The target is a sulfurtransferase TusA family protein from Pseudomonadota.

Target sequence: MDFFMSDVQTIDARGKRCPMPVLMAKRAINEGALSSSLEIWVTDPSAPEDFETFARLEGHTVSWEQRDQMVAITLRLSSCAFGENP

Starting minibinder sequence: SKEDKEEMIDLFIDLAKKMKGDPEAKLIVNGVEYKIKDLSDDEIDDLIRKAAKSDDPNIVSVGSGGNLSLPASFFREQ

A model of the two together, with the target as the first chain:
Amino acid sequence: MDFFMSDVQTIDARGKRCPMPVLMAKRAINEGALSSSLEIWVTDPSAPEDFETFARLEGHTVSWEQRDQMVAITLRLSSCAFGENP
Amino acid sequence: SKEDKEEMIDLFIDLAKKMKGDPEAKLIVNGVEYKIKDLSDDEIDDLIRKAAKSDDPNIVSVGSGGNLSLPASFFREQ
């Protein structure tokens, strides 16, 4: 199965402290994020936990991946935007 | 910027209000702990905005399993 998410909006929140990365993501969503996913770059060690809380409150799916000197957080917005395979 | 700061305060307030569905969620303002389920939307707004205008080094925090906080440095650019 080929699966490419070329339609990912990236937010650079490196160097920002809690709660700024979450608020930057929330602002992007409120302004009408055009992608099904956001990728947020963070360096604050609390950010994965913050985004887990945010995703639960807003109904998104979250994952994260450690990269060189940062964490890439992926938010998958509203699962209703994509069909389901029963 | 000043517009950016105000927008971020508005977004933070919106998140705090959404935590009303969590009976363990707390709003901590200047070391004083409030259960968010016990506050009205107007009370949440007032508490956070008053903290945002304060020179007090204490921080507004909200959360139950993970805490989201506005740090004192966020408010100190005058």

All structures and outcomes described here come from computed predictions rather than laboratory measurements.

The first step pairs p.Leu15Glu with p.Ser69Ile. Leu15, in the binder's first helix, rests against target Lys26 and Phe54, while Ser69, in its fourth strand, grazes target Cys18 and Pro19. With these mutations, predicted binding goes down sharply. The variant cannot be placed reliably on the target, possibly because a carboxylate is costly to bury beside the ring of Phe54, although either mutation could be responsible. The starting design remains the parent, the best design so far, on which the next mutations are made.

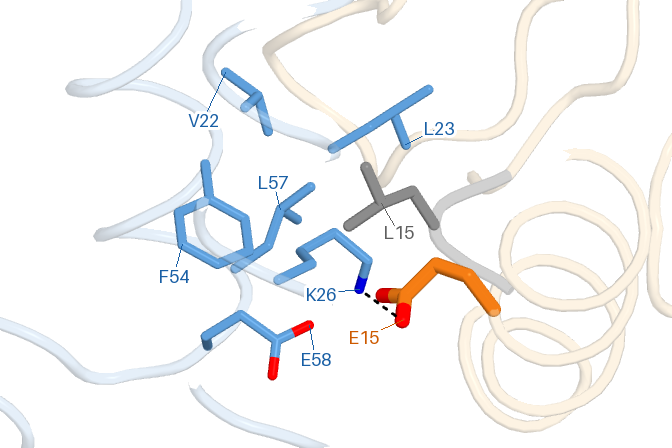
The p.Leu15Glu site near target Lys26 and Phe54, with the old side chain in gray, the new one in orange and target residues in blue. Each close-up shows one of several predicted models, with close polar atoms joined by dashes; the text counts only contacts that most of the models share.

The next step combines p.Glu7Asp and p.Leu70Ala. Glu7, in the first helix, lies along target Arg27 and forms a salt bridge with it, close to the like charge of target Glu31. Leu70, in the fourth strand, covers target Pro19. Introducing the pair decreases predicted affinity. Asp7 keeps the salt bridge but not the packing, Ala70 only brushes target Cys18, and binder Leu15 shifts from target Lys26 to Leu57. Both shortened side chains give up contact surface, which probably accounts for the decline. Neither is kept.

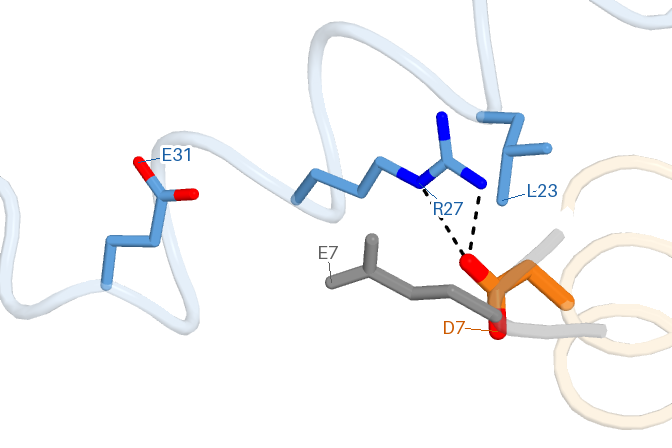
The p.Glu7Asp site with target Leu23, Arg27 and Glu31.

The mutations p.Leu11Tyr and p.Gly66Gln come next. Leu11, in the first helix, nestles among target Leu23, Lys26 and Arg27, and Gly66, in the fourth strand, lightly touches target Thr53. In this variant, the modelled interaction is greatly weakened. No dependable binding arrangement emerges, and the parent stands. Tyrosine may be too large for the leucine's niche, or the strand may need glycine's backbone freedom.

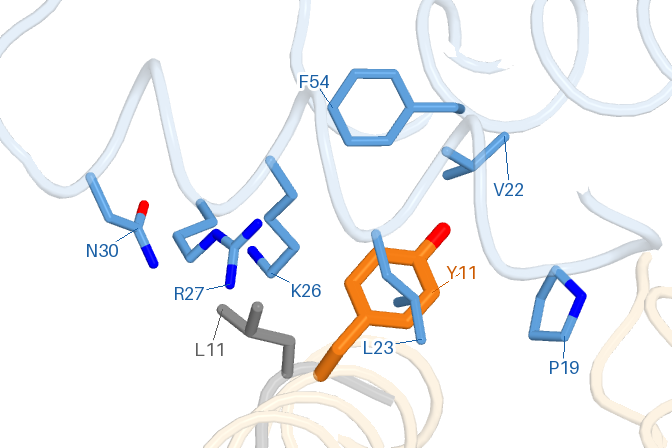
The p.Leu11Tyr variant laid onto the parent's pose, with target residues including Leu23, Lys26 and Arg27.

Two aspartates of the first helix change in p.Asp4Ser and p.Asp14Glu. Asp4 just reaches target Arg27, whereas Asp14 packs against target Lys26 and forms a salt bridge with it, near target Glu58. Predicted recognition of the target is far poorer than in the parent, and the pair is discarded. The complex is too uncertain to reveal new contacts. A longer side chain at position 14 might bring its charge closer to Glu58, while serine would forfeit any charge attraction to Arg27.

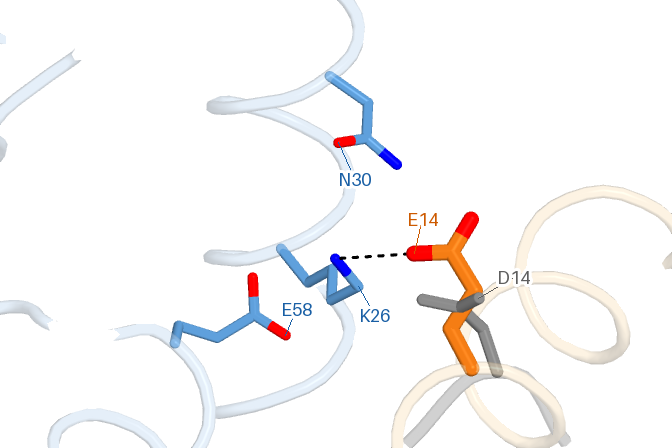
The p.Asp14Glu site with target Lys26, Asn30 and Glu58.

The single mutation p.Leu68Ala shortens a fourth-strand residue that lies against target Asp50. The variant's computed affinity decreases. Ala68 makes only a glancing contact with target Cys18, and the salt bridge between binder Glu7 and target Arg27 also disappears. The leucine's bulk therefore seems to help seat the binder as a whole, and Leu68 stays.

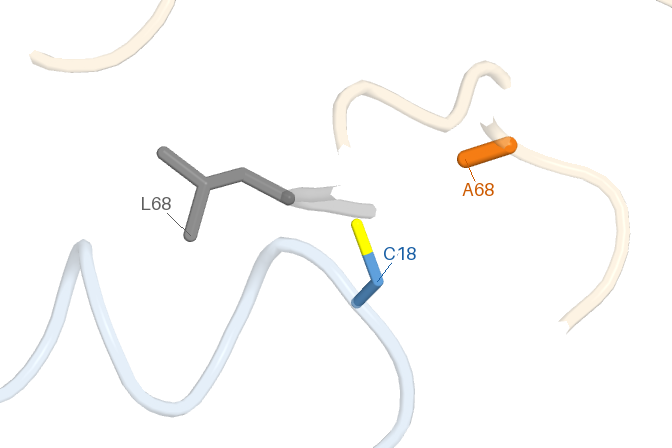
The p.Leu68Ala site near target Cys18, with the parent laid onto the variant's pose.

The following step joins p.Glu7Asp to p.Ile13Val, both in the first helix. Glu7 is the salt-bridge partner of target Arg27, and Ile13 has no persistent contact with the target. With these mutations, predicted binding stays about where it was, so the parent is retained. Asp7 now only skims Arg27, and Val13 remains out of contact. This tolerance suggests that p.Leu70Ala was the costlier half of the earlier pair, although neither step tests a mutation alone.

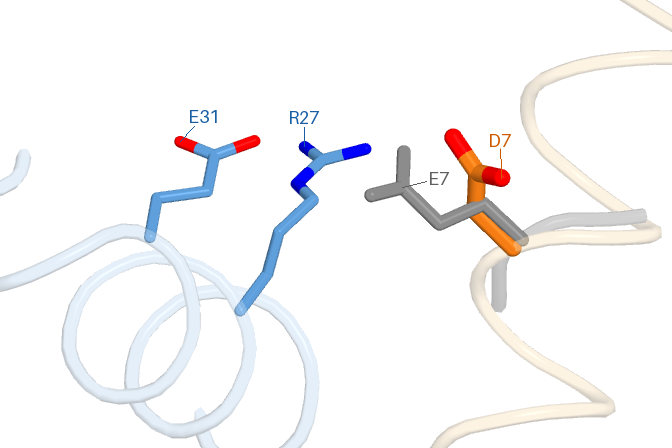
The p.Glu7Asp site with target Arg27 and Glu31.

Also in the first helix are p.Phe12Gln and p.Lys18Met. Phe12 sits at the fringe of target Pro19 and Leu23. Lys18 lies against target Glu58 and pairs with its charge, while also approaching the positive target Lys26. Introducing both mutations greatly decreases expected affinity. No reliable complex is obtained, and neither is adopted. Methionine cannot form the salt bridge, and glutamine may weaken the binder's own hydrophobic packing, but these effects cannot be separated here.

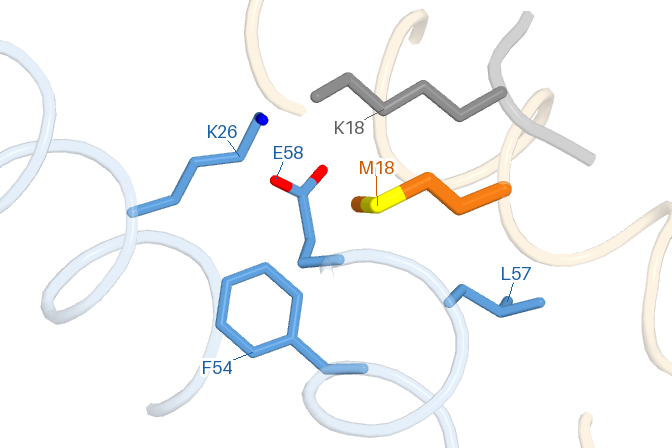
The p.Lys18Met site with target Lys26, Phe54, Leu57 and Glu58.

The next step combines p.Val32Lys and p.Asn67Thr. Val32, in the second strand, makes no lasting target contact, and Asn67, in the fourth, grazes target Asp50. In this variant, the modelled interaction is strengthened. Lys32 stays clear of the target, Thr67 lightly touches Asp50 and target Thr53, and nearby binder Gly65 gains a backbone hydrogen bond to Thr53. Threonine is β-branched and favors extended strands, so it may steady this segment, though a contribution from Lys32 cannot be excluded. Both mutations pass into the new parent.

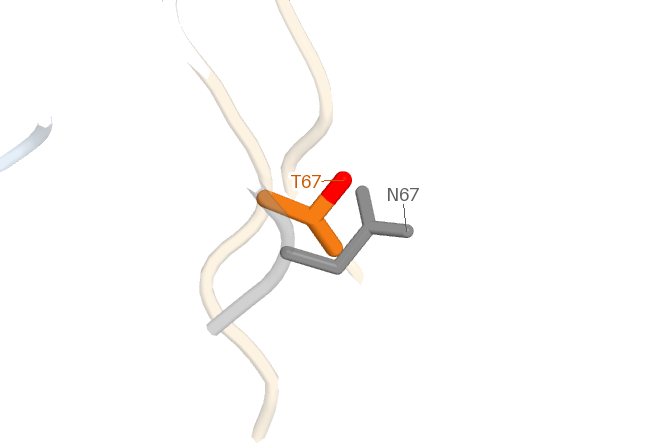
The p.Asn67Thr site, with no target residue close enough to be drawn.

The mutation p.Ser64Lys alters the loop before the fourth strand, at a serine with no regular target partner. Predicted recognition is poorer than in the parent. Lys64 finds no partner either, so the contacts do not explain the result. An effect on the loop's shape is one possibility, and Ser64 is retained.

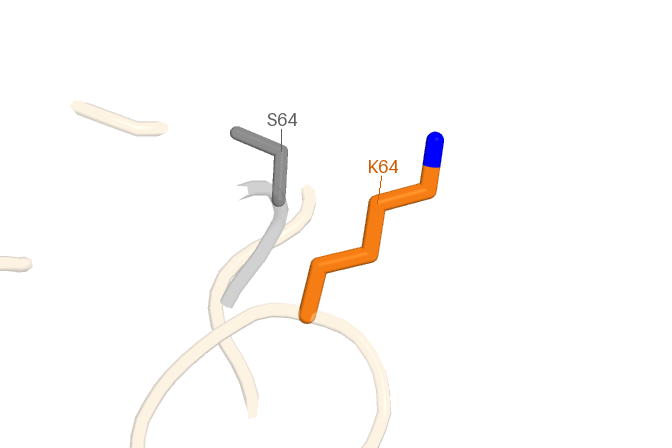
The p.Ser64Lys site, with the parent laid onto the variant's pose and no target residue near enough to be drawn.

One position along, p.Gly65Ala adds a methyl group to a loop residue whose backbone hydrogen-bonds to target Thr53 and Arg56. The variant's predicted affinity increases. Ala65 keeps those bonds and also packs against Arg56 and target Leu57. The likely benefit is added nonpolar contact with the backbone interactions left intact, perhaps helped by alanine's lower flexibility. The parent now carries Ala65 along with Lys32 and Thr67.

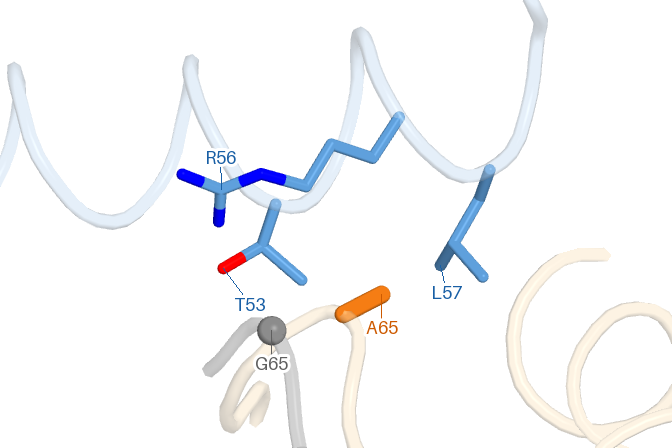
The p.Gly65Ala site with target Thr53, Arg56 and Leu57.

In the binder's second helix, p.Leu47Ile replaces a residue that has no sustained contact with the target. With this mutation, computed binding goes down steeply, and Leu47 is kept. Ile47 is also out of contact, and binder Lys18 moves near the like charge of target Lys26. That approach was present in the starting design too and hardly explains so large a loss. Branching closer to the backbone may disturb the helix or its packing within the binder.

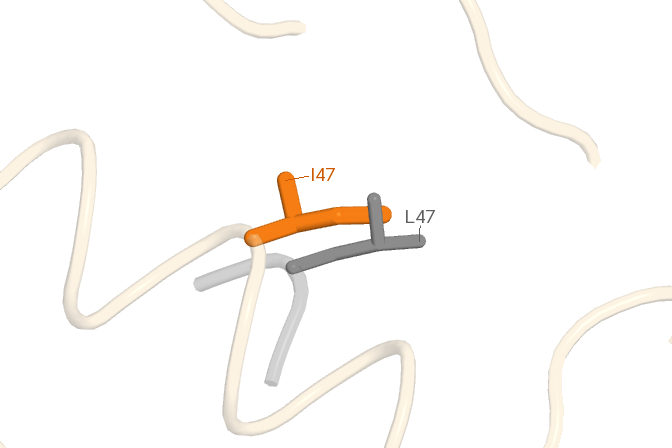
The p.Leu47Ile site, with no target residue close enough to be drawn.

The next pair is p.Leu15His and p.Thr67His. In the current parent, Leu15 fits against target Lys26, Phe54 and Glu58, while Thr67 skims target Asp50 and Thr53. Introducing the two histidines greatly decreases predicted affinity. The binder has no well-defined placement, and the variant is dropped. As with glutamate earlier, a polar group at position 15 probably suits Phe54 and the hydrocarbon stem of Lys26 poorly, although a second mutation again clouds the inference.

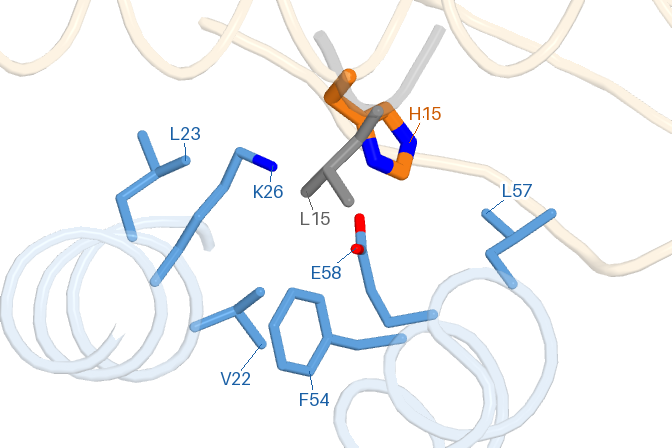
The p.Leu15His site with target residues including Lys26, Phe54 and Glu58.

The mutation p.Leu11Phe puts an aromatic ring where leucine meets target Leu23, Lys26 and Arg27. In this variant, the modelled interaction is weakened. Phe11 keeps Leu23 and Lys26 and reaches target Val22 and Phe54, but leaves Arg27. Its neighbors adjust: binder Met8 trades target Met20 and Arg27 for Pro19, binder Phe74 also meets Pro19, and binder Glu7 picks up Leu23. The larger ring appears to shift the helix on the target, so that new contacts come at the expense of a better fit. Leu11 stays.

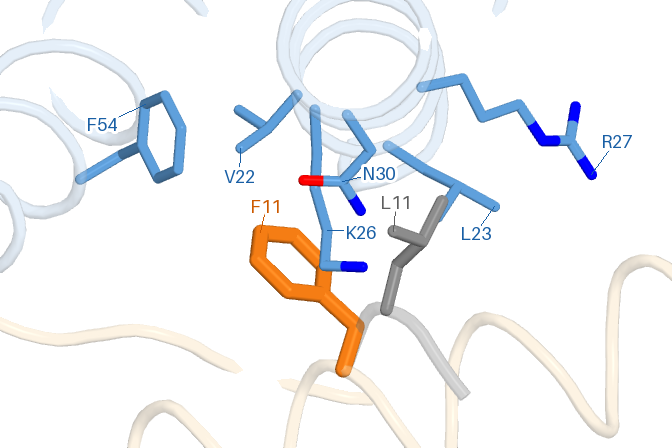
The p.Leu11Phe site with target residues including Val22, Leu23, Lys26 and Phe54.

Two charges enter with p.Ala65Glu and p.Thr67Arg. Ala65 has backbone hydrogen bonds to target Thr53 and Arg56 and leans on Arg56 and Leu57, while Thr67 brushes target Asp50 and Thr53. Predicted recognition is poorer than in the parent, which is retained. The new residues keep the same partners, so the contacts offer no clear cause. Neither forms a salt bridge, despite the opposite charges of Arg56 and Asp50 nearby, and they may lose hydration with little in return.

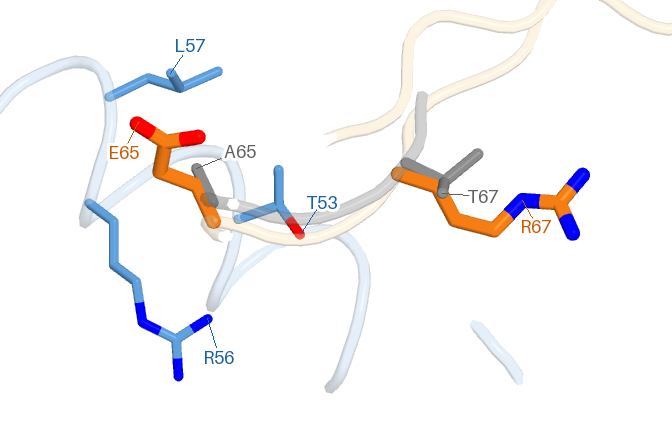
The p.Ala65Glu and p.Thr67Arg sites with target Thr53, Arg56 and Leu57.

The same segment changes in p.Ala65Asp and p.Gly66His. Ala65 engages target Thr53, Arg56 and Leu57, and Gly66 just reaches Thr53. The variant's expected affinity decreases greatly, and it is set aside. Neither new residue holds a steady target contact, so the hydrogen bonds from position 65 are gone. Binder Leu15 also loses target Glu58, and binder Lys18 nears target Lys26. Since glutamate at position 65 preserved those bonds, negative charge alone is an unlikely cause. Histidine's bulk, or aspartate's carboxylate lying so near the backbone, may displace the loop.

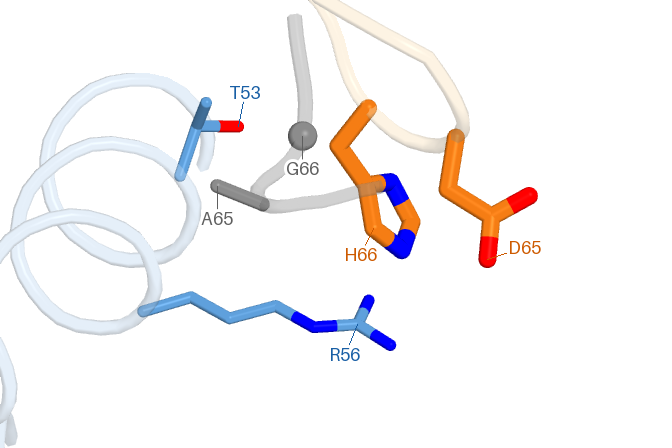
The p.Ala65Asp and p.Gly66His sites near target Thr53 and Arg56, with the parent laid onto the variant's pose.

Another step couples p.Leu15Pro with p.Glu77Leu. Leu15 contacts target Lys26, Phe54 and Glu58, and Glu77, in the third helix, has a marginal contact with target Arg17. With this pair, predicted binding goes down a long way. No trustworthy complex results, and the parent is unchanged. Proline lacks the amide hydrogen needed for helical hydrogen bonding, making distortion of the first helix the likelier explanation, though its effect is not isolated.

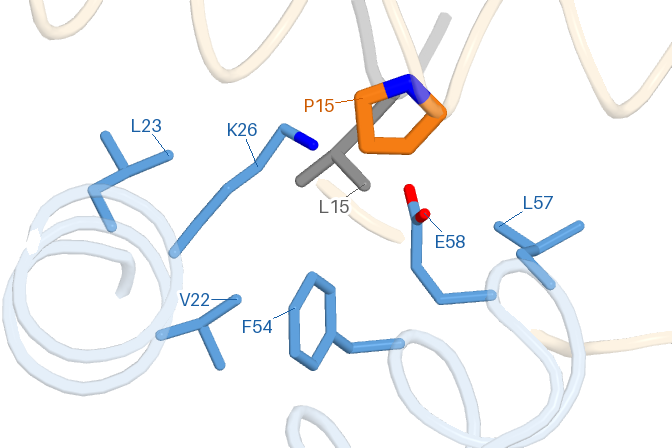
The p.Leu15Pro site with target residues including Lys26, Phe54 and Glu58.

The mutation p.Met19Glu changes a first-helix residue that rests on target Leu57. Introducing it sharply decreases computed affinity. The binder's position on the target becomes uncertain, and here a single mutation is responsible. Methionine's flexible, nonpolar chain suits a leucine surface, whereas a carboxylate would probably shed water there without finding a partner. Met19 is kept.

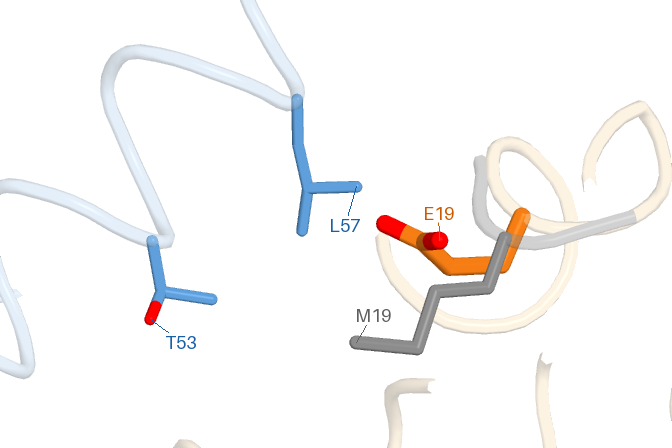
The p.Met19Glu variant laid onto the parent's pose, with target Thr53 and Leu57.

With p.Glu7Ile, a hydrocarbon side chain replaces the glutamate that pairs with target Arg27 near target Glu31. In this variant, the predicted interaction is greatly weakened, so Glu7 remains. Ile7 still lies against Arg27 but cannot form a salt bridge, and binder Met8 loses its own contact with that arginine. Aspartate was tolerated here in one variant even without a salt bridge, so what matters may be a negative charge near Arg27, or the absence of a bulky β-branch, more than the bridge itself.

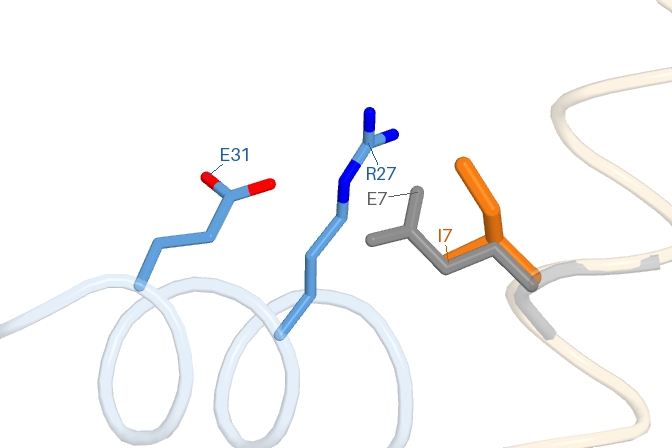
The p.Glu7Ile site with target Arg27 and Glu31.

The mutations p.Met8Trp and p.Leu68Arg affect the first helix and fourth strand together. Met8 spans target Met20, Leu23 and Arg27, while Leu68 lies against target Asp50 and Thr53. Predicted recognition is far poorer than in the parent, and neither is adopted. New contacts cannot be assigned with confidence. Rigid tryptophan may not fit where methionine can bend, and arginine may be a poor substitute for leucine's packing even with Asp50 nearby.

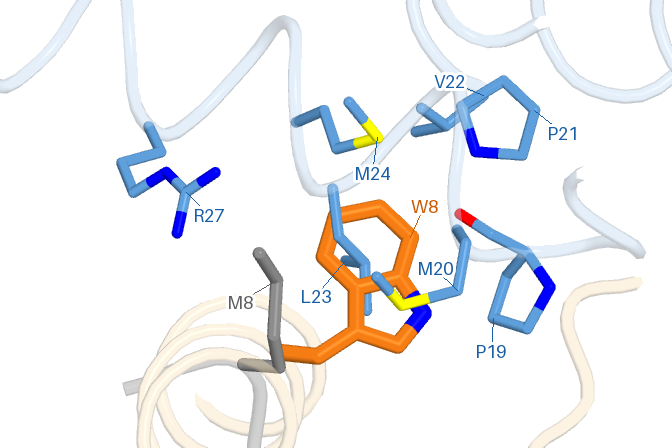
The p.Met8Trp variant laid onto the parent's pose, with target residues including Met20, Leu23 and Arg27.

The best design overall carries p.Val32Lys, p.Gly65Ala and p.Asn67Thr. Its interface is modelled with confidence, and its predicted binding is far better than that of the starting design.

Final sequence: SKEDKEEMIDLFIDLAKKMKGDPEAKLIVNGKEYKIKDLSDDEIDDLIRKAAKSDDPNIVSVGSAGTLSLPASFFREQ

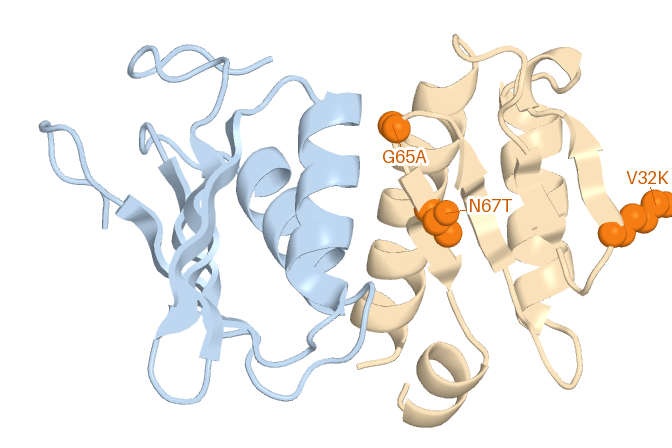
The whole final complex, with the target in pale blue, the binder in pale orange and the side chains that differ from the start as orange spheres.

The predictions favor a binder whose first helix presents a stripe of medium-sized nonpolar side chains: Met8 against target Met20, Leu23 and Arg27; Leu11 against target Leu23, Lys26 and Arg27; Leu15 against target Lys26, Phe54 and Glu58; and Met19 against target Leu57. Complementary charges border the stripe. Binder Asp4 and Glu7 form salt bridges with target Arg27, binder Lys18 forms one with target Glu58, and binder Asp14 lies against target Lys26.

Beside the helix, the predictions favor a small residue at binder position 65, where alanine adds packing while its backbone bonds to target Thr53 and Arg56. Binder Leu68 supplies bulk against target Asp50 and Thr53, and binder Leu70 and Phe74 cover target Pro19 and Met20, respectively. Lys32 and Thr67 are supported only as a pair.

Single mutations in the binder argue against an aromatic ring at position 11, a negative charge at 19, isoleucine at 7 and truncation at 68. Paired mutations argue, less firmly, against polar residues or proline at 15, added bulk at 8 or 66, acidic residues at 65 and truncation at 70. The predictions also favor keeping Leu47 and Ser64, even though neither steadily touches the target.